# An antibody Fv against a spider DUF4367 domain-containing protein

The surface this binder covers lies mainly near the C-terminus of a DUF4367 domain-containing protein from Araneus ventricosus. Two helical stretches and the loop between them present hydrophobic side chains bordered by charged ones.

Target sequence: MDISIEKLNANNYSTWKEDDKVVLREKGSWRIITEEEKVPNKLSGIEGEEVRTYQKLLKDYNLRKDRAYSVIYLSSEKEYRLLIAGIEDPVKAWKILEDVM

Starting Fv: VH: EVQLVESGGGLVQPGGSLRLSCAASGFTFSSPFMHWVRQAPGKGLEWVAYINLKNGRTSYADSVKGRFTISADTSKNTAYLQMNSLRAEDTAVYYCARNGNIYIPGFAYWGQGTLVTVSS VL: DIQMTQSPSSLSASVGDRVTITCRASQSIDILLAWYQQKPGKAPKLLIYSATTLQSGVPSRFSGSRSGTDFTLTISSLQPEDFATYYCQQYWPYPLTFGQGTKVEIK

All structures and outcomes here are computed, and none rests on a binding measurement. Binder residues carry VH or VL and are numbered sequentially along each chain; residues without a chain label belong to the target. Each candidate is compared with the parent sequence, the best design up to that point.

## The edges of the site and the Asp99 contacts

The first candidate carries VH Pro32→Thr in CDR-H1, where the proline only grazes Val100. Predicted binding is reduced. The model finds no reliable placement for the variant, and with so little contact at stake, the proline may matter mainly for the shape of its loop.

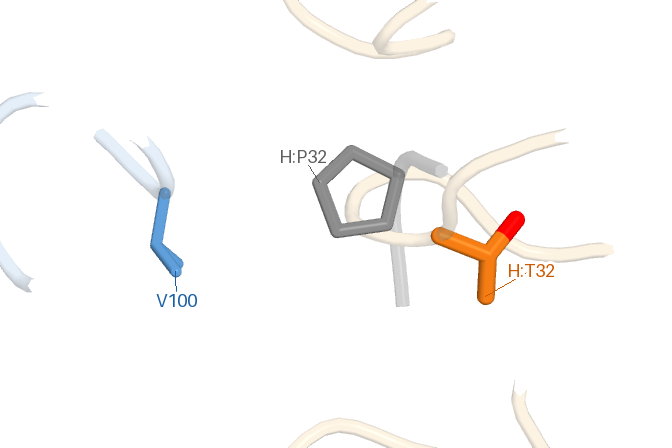
VH Pro32→Thr beside Val100, with the old side chain in gray, the new one in orange and the target in blue. The close-ups each come from a single predicted structure, whose polar contacts are dashed; only those that persist from model to model count as bonds in the text.

VL Asp30→Glu and VL Leu32→Arg come together in CDR-L1. The aspartate lies against Ile87, Glu88 and Lys92 and hydrogen-bonds to the backbone of Glu88 and Asp89, despite the nearby negative charge of Glu88. The leucine rests on Ile87 and Ile96. This candidate is a poorer predicted binder, and its pose is uncertain. Glutamate may overreach the backbone, or arginine may bring charge into a hydrophobic patch; the two effects cannot be separated.

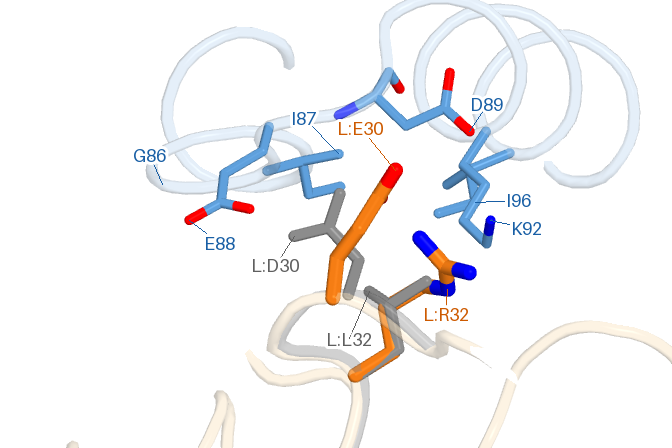
VL Asp30→Glu and VL Leu32→Arg, overlaid on the parent's pose, near Ile87, Glu88, Asp89, Lys92 and Ile96.

In CDR-H2, VH Asn52→Ala replaces a side chain that hydrogen-bonds to the backbone of Asp99. The variant ranks lower, with no dependable pose. Alanine's methyl group cannot make that bond, though the cause could equally lie in how the loop accommodates it.

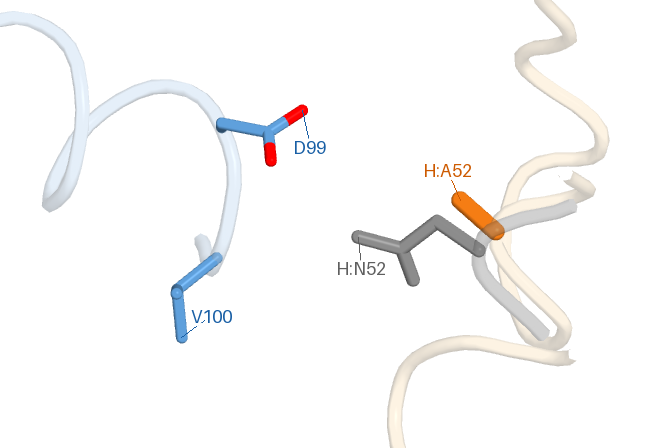
VH Asn52→Ala, overlaid on the parent's pose, beside Asp99 and Val100.

VL Tyr94, in CDR-L3, also hydrogen-bonds to Asp99. With VL Tyr94→Leu, predicted binding is weaker. No pose is clear enough to read, but leucine offers no hydroxyl and is probably a poor neighbour for a carboxylate.

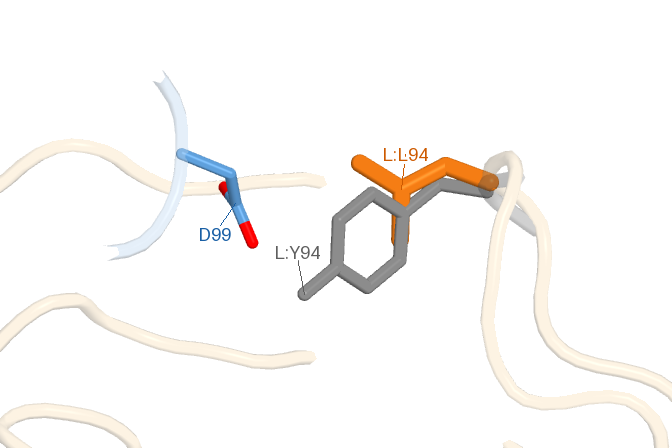
VL Tyr94→Leu, overlaid on the parent's pose, next to Asp99.

VL Pro93→Ser changes the adjacent residue, which has no consistent contact with the target. The candidate is predicted to bind more weakly and cannot be placed with confidence. The proline may hold its neighbours in position: VL Tyr94 on one side, and on the other VL Trp92, which lies against Lys92, Lys95 and Ile96.

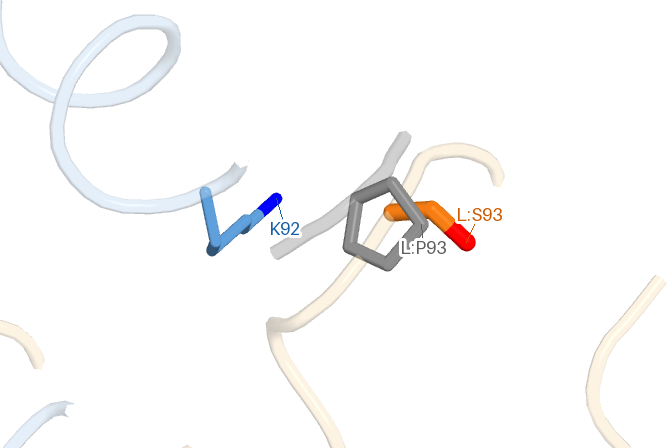
VL Pro93→Ser, with the target's Lys92 nearby.

## CDR-H3 and the hydrophobic patch

The next candidate pairs VH Ile102→Leu with VH Phe107→Ala. The isoleucine sits against Tyr80 and Val100, while the phenylalanine makes no lasting target contact. Predicted binding is improved, and both replacements enter the parent sequence.

VH Leu102 keeps both partners and adds Glu79 and Leu83, while VH Tyr103 gives up its contact with Glu79. VH Ala107 stays clear of the target. Leucine branches farther from the backbone than isoleucine, which may let it spread across this patch. The alanine could also help by changing how the loop sits, so neither replacement can take the credit alone.

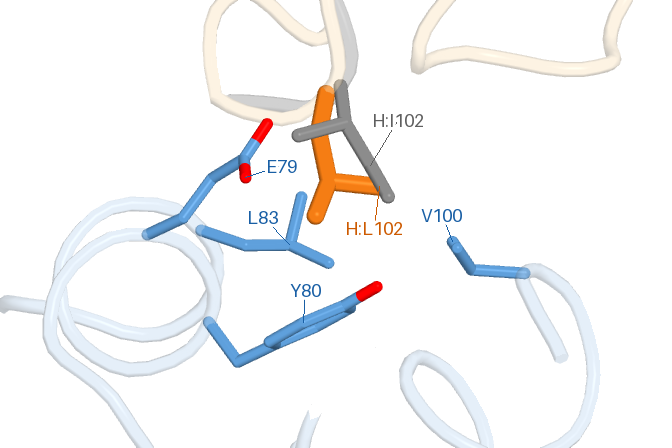
VH Ile102→Leu among Glu79, Tyr80, Leu83 and Val100.

## CDR-H2 and the target's C-terminus

In the parent sequence, VH Lys54 hydrogen-bonds to the backbone of Ala10, in a loop near the target's N-terminus. VH Lys54→Val gives a far poorer predicted binder, without a trustworthy pose. A short, branched hydrocarbon has neither the reach nor the donor group of lysine, which may explain the loss.

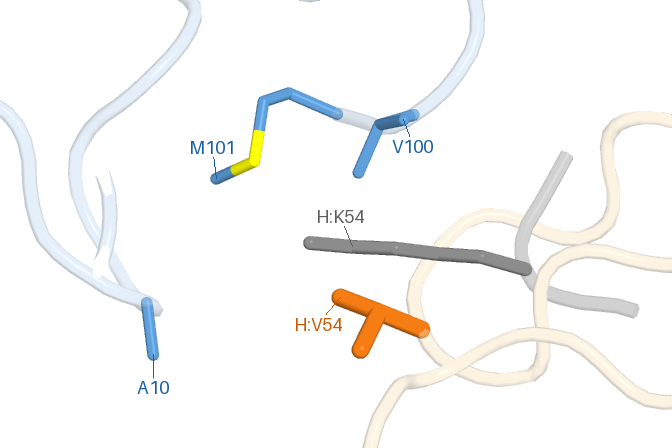
VH Lys54→Val near Ala10, Val100 and Met101.

VH Asn52→Leu puts a nonpolar side chain of similar size in place of the amide that bonds to the Asp99 backbone. Predicted binding is much weaker, and the placement is unresolved. As with alanine, a hydrocarbon may sit badly against this polar stretch of backbone.

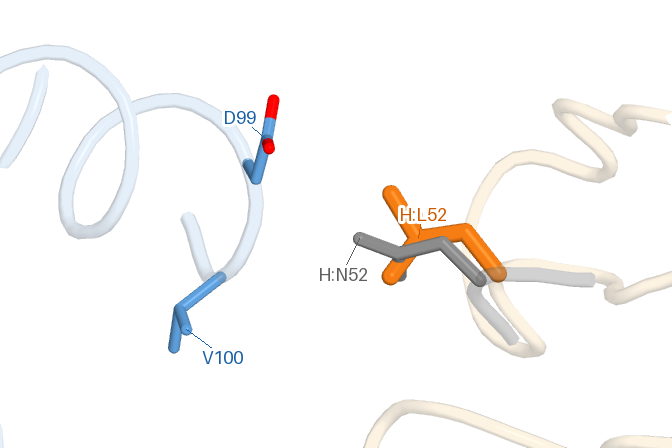
VH Asn52→Leu, overlaid on the parent's pose, beside Asp99 and Val100.

VH Asn52→Gly removes the same hydrogen-bonding side chain altogether. Predicted binding is essentially unchanged, and the parent keeps its asparagine. The glycine makes no regular contact; VH Asn55 settles against Met101, and VH Leu102 loses Val100. The hydrogen bond is therefore dispensable in this setting. Glycine may let the loop adjust in a way that alanine and leucine do not.

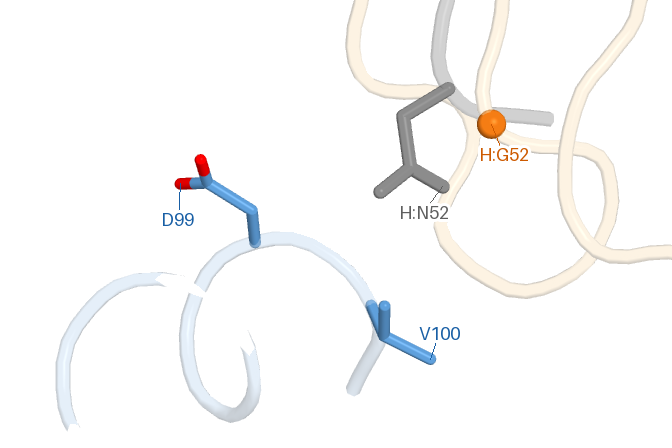
VH Asn52→Gly beside Asp99 and Val100.

VH Asn55→Ser shortens a residue that only brushes Glu98, Asp99 and Met101. This candidate ranks higher and becomes the parent sequence. The serine grazes Met101 alone, while VL Tyr94 now lies against Asp99 and regains the hydrogen bond to it seen in the starting design. A smaller side chain at the rim may let the Fv seat better around Asp99.

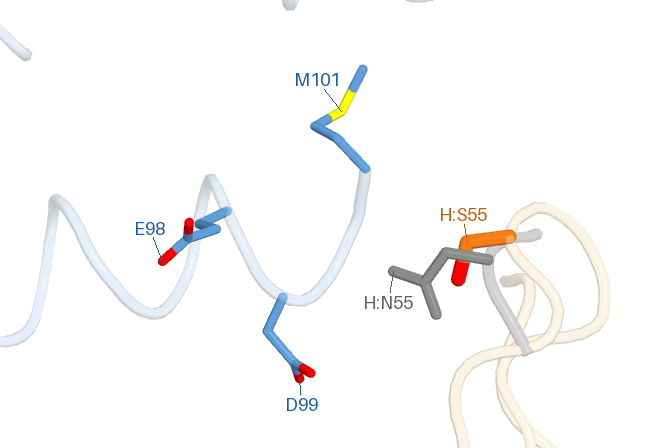
VH Asn55→Ser near Glu98, Asp99 and Met101.

## CDR-H1 and the flanking loops

VH Ser31→Ala removes a hydroxyl from a residue with no persistent target contact. Predicted binding is sharply reduced, and no convincing pose emerges. The contacts do not explain this result.

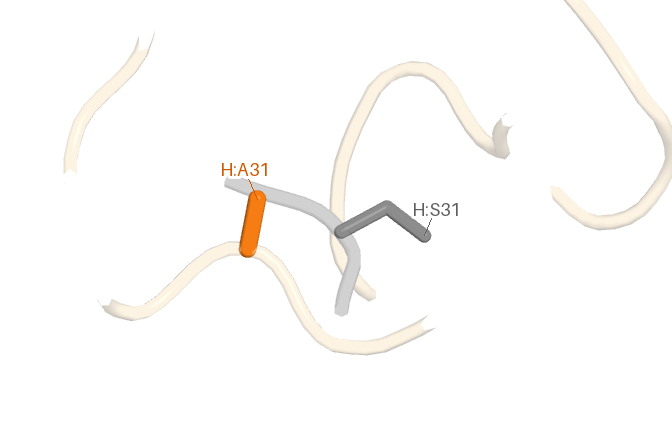
VH Ser31→Ala, with no target residue close enough to be drawn.

One candidate combines VH Pro32→Ser, at the light contact with Val100, and VL Asp30→Leu, at the hydrogen bonds to the Glu88 and Asp89 backbone. It is predicted to bind much more weakly, with its position on the target in doubt. Serine relaxes the proline's constraint, as threonine does, and leucine cannot make the aspartate's bonds. Either or both may be responsible.

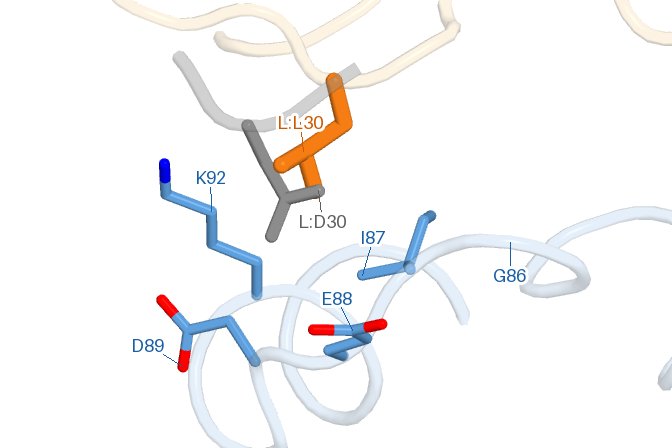
VL Asp30→Leu facing Gly86, Ile87, Glu88, Asp89 and Lys92.

VH Phe33 lies across Asp99 and Val100. The candidate with VH Phe33→His ranks far lower and has no settled pose. Histidine keeps a flat ring, but a smaller and more polar one, which probably covers the valine less well.

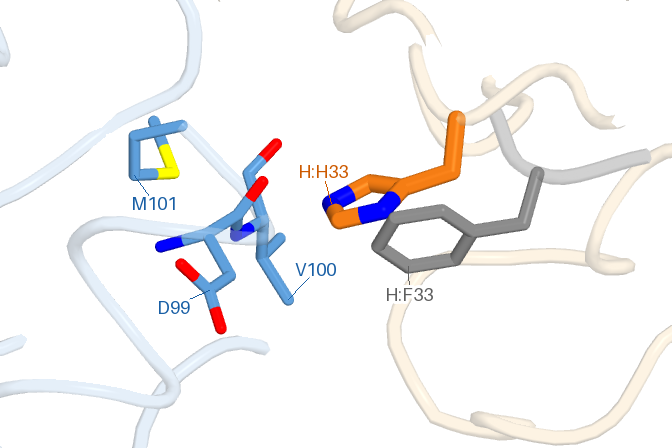
VH Phe33→His near Asp99, Val100 and Met101.

VH Phe33→Leu puts an aliphatic side chain at the same contact with Asp99 and Val100. Predicted binding is much weaker. The leucine touches Asp99 but misses Val100. Elsewhere, VH Arg57 loses a salt bridge with Asp99, VH Leu102 loses Glu79, and VH Tyr103 loses Leu83. Together with the histidine result, this suggests that the position needs both the breadth and the hydrophobicity of the phenyl ring.

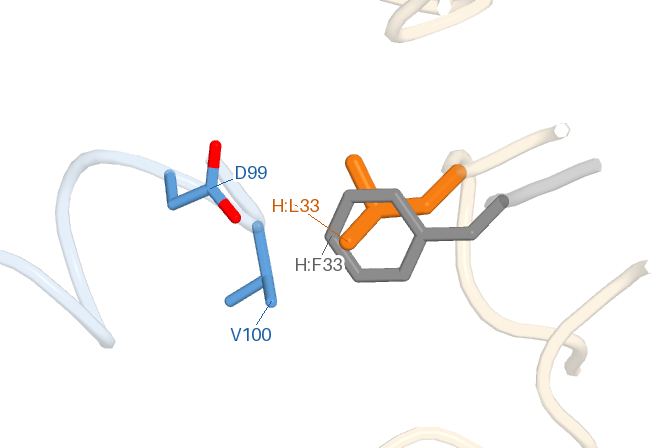
VH Phe33→Leu beside Asp99 and Val100.

## Around Asp99

VH Tyr50→His replaces a CDR-H2 residue whose hydroxyl hydrogen-bonds to Asp99. The result is a far better predicted binder, and it becomes the parent sequence. The histidine has no steady contact with the target, and the salt bridge from VH Arg57 to Asp99 disappears too, so the contacts do not account for the gain. One possibility is that a shorter side chain relieves crowding around an aspartate that already has several partners.

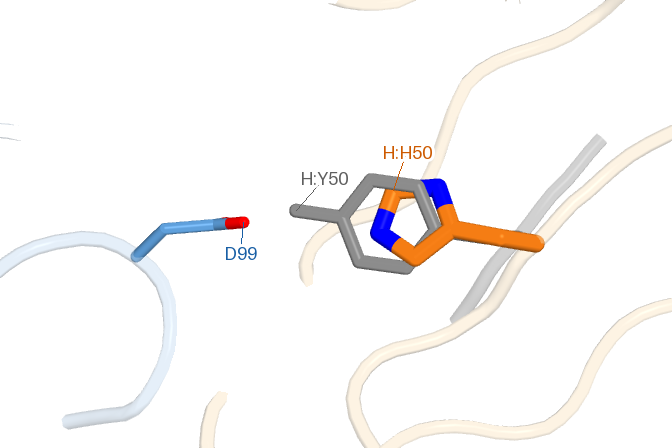
VH Tyr50→His near Asp99.

VH Asn52→Lys exchanges the amide that bonds to the Asp99 backbone for a long, positive side chain. Predicted binding is greatly reduced. The lysine nonetheless hydrogen-bonds to the backbone of Asp99 and Met101 and presses against Val100 and Met101, while VH Arg57 loses its bond to the Glu98 backbone. The new contacts may come at the cost of burying a charge and disturbing the arginine. Of the residues tried here, only glycine matches asparagine, which suggests a tight, polar space.

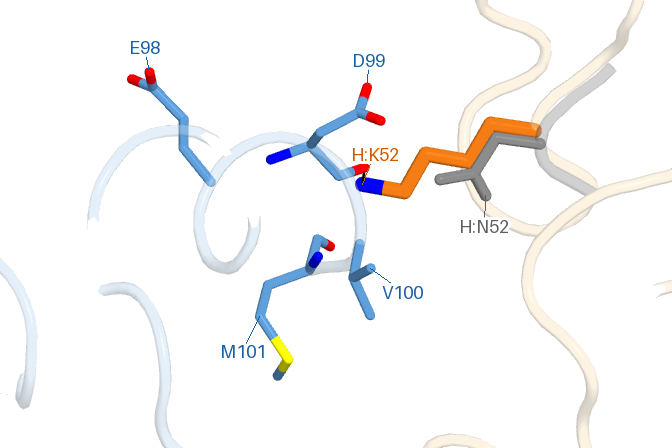
VH Asn52→Lys among Glu98, Asp99, Val100 and Met101.

## The first CDR of each chain

VH Phe29→Ser removes an aromatic residue that has no stable contact with the target. The candidate ranks about level with the parent and is not carried forward. The serine makes no regular contact either, which may explain the indifference. A phenylalanine here usually supports CDR-H1 from within, so the result need not mean that the fold is unaffected.

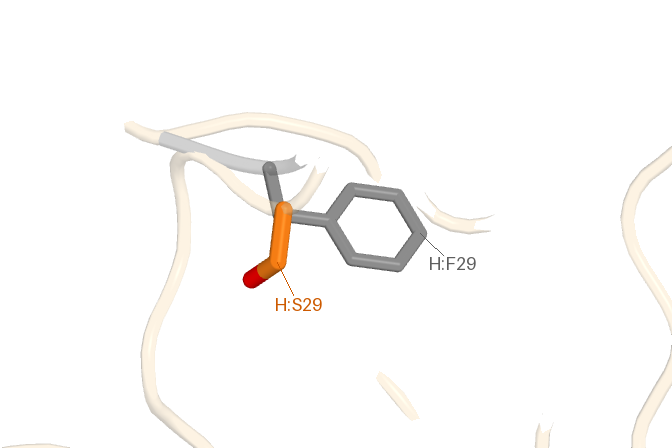
VH Phe29→Ser, with no target residue near enough to be drawn.

VL Asp30→Tyr alters, on its own, the residue that lies against Ile87, Glu88 and Lys92 and bonds to the Glu88 and Asp89 backbone. The variant is predicted to bind far more weakly, and its pose is unreliable. Removing the like charge beside Glu88 apparently does not repay the loss of a short hydrogen-bond acceptor and the added bulk. The glutamate and leucine candidates agree with this reading, although each carries a second replacement.

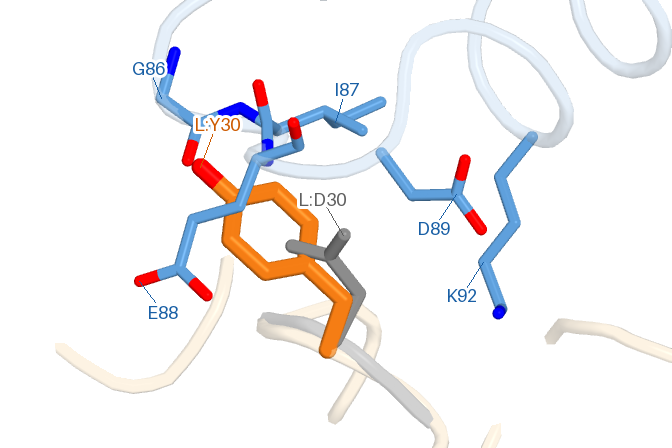
VL Asp30→Tyr, overlaid on the parent's pose, facing Gly86, Ile87, Glu88, Asp89 and Lys92.

## The complete interface

The best design carries VH Tyr50→His, VH Asn55→Ser, VH Ile102→Leu and VH Phe107→Ala, with VL unchanged. It ranks far higher than the starting Fv, and its interface is predicted with confidence.

Final Fv: VH: EVQLVESGGGLVQPGGSLRLSCAASGFTFSSPFMHWVRQAPGKGLEWVAHINLKSGRTSYADSVKGRFTISADTSKNTAYLQMNSLRAEDTAVYYCARNGNLYIPGAAYWGQGTLVTVSS VL: DIQMTQSPSSLSASVGDRVTITCRASQSIDILLAWYQQKPGKAPKLLIYSATTLQSGVPSRFSGSRSGTDFTLTISSLQPEDFATYYCQQYWPYPLTFGQGTKVEIK

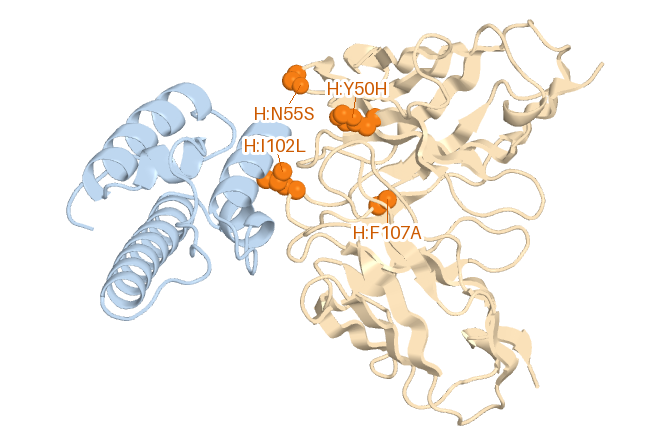
The whole final complex, with the target in pale blue, the binder in pale orange and the side chains that differ from the start as orange spheres.

The predictions favor hydrophobic cover for Tyr80, Leu82, Leu83 and Val100, supplied by the phenyl ring of VH Phe33 together with VH Leu102 and VH Tyr103. On the other side of the site, VL Ile31, VL Leu32 and VL Trp92 cover Ile87 and Ile96, and VL Arg66 pairs with Glu88. Of these light-chain residues only the leucine is varied, and never alone, so their roles rest mostly on the modelled structure.

The target's exposed backbone appears to want polar partners of the proper length: VL Asp30 for Glu88 and Asp89, VH Lys54 for Ala10, VH Arg57 for Glu98 and Asp99, and VH Asn52 for Asp99, although glycine is tolerated at that last position. Around Asp99, the predictions favor keeping VL Tyr94 while using the smaller histidine at VH 50 and serine at VH 55.

They disfavor hydrocarbon side chains or lysine at VH 52, valine at VH 54, a smaller or more polar residue at VH 33, and bulk at VL 30. They also favor retaining VH Ser31, VH Pro32 and VL Pro93, which touch the target little or not at all but may shape the loops that do.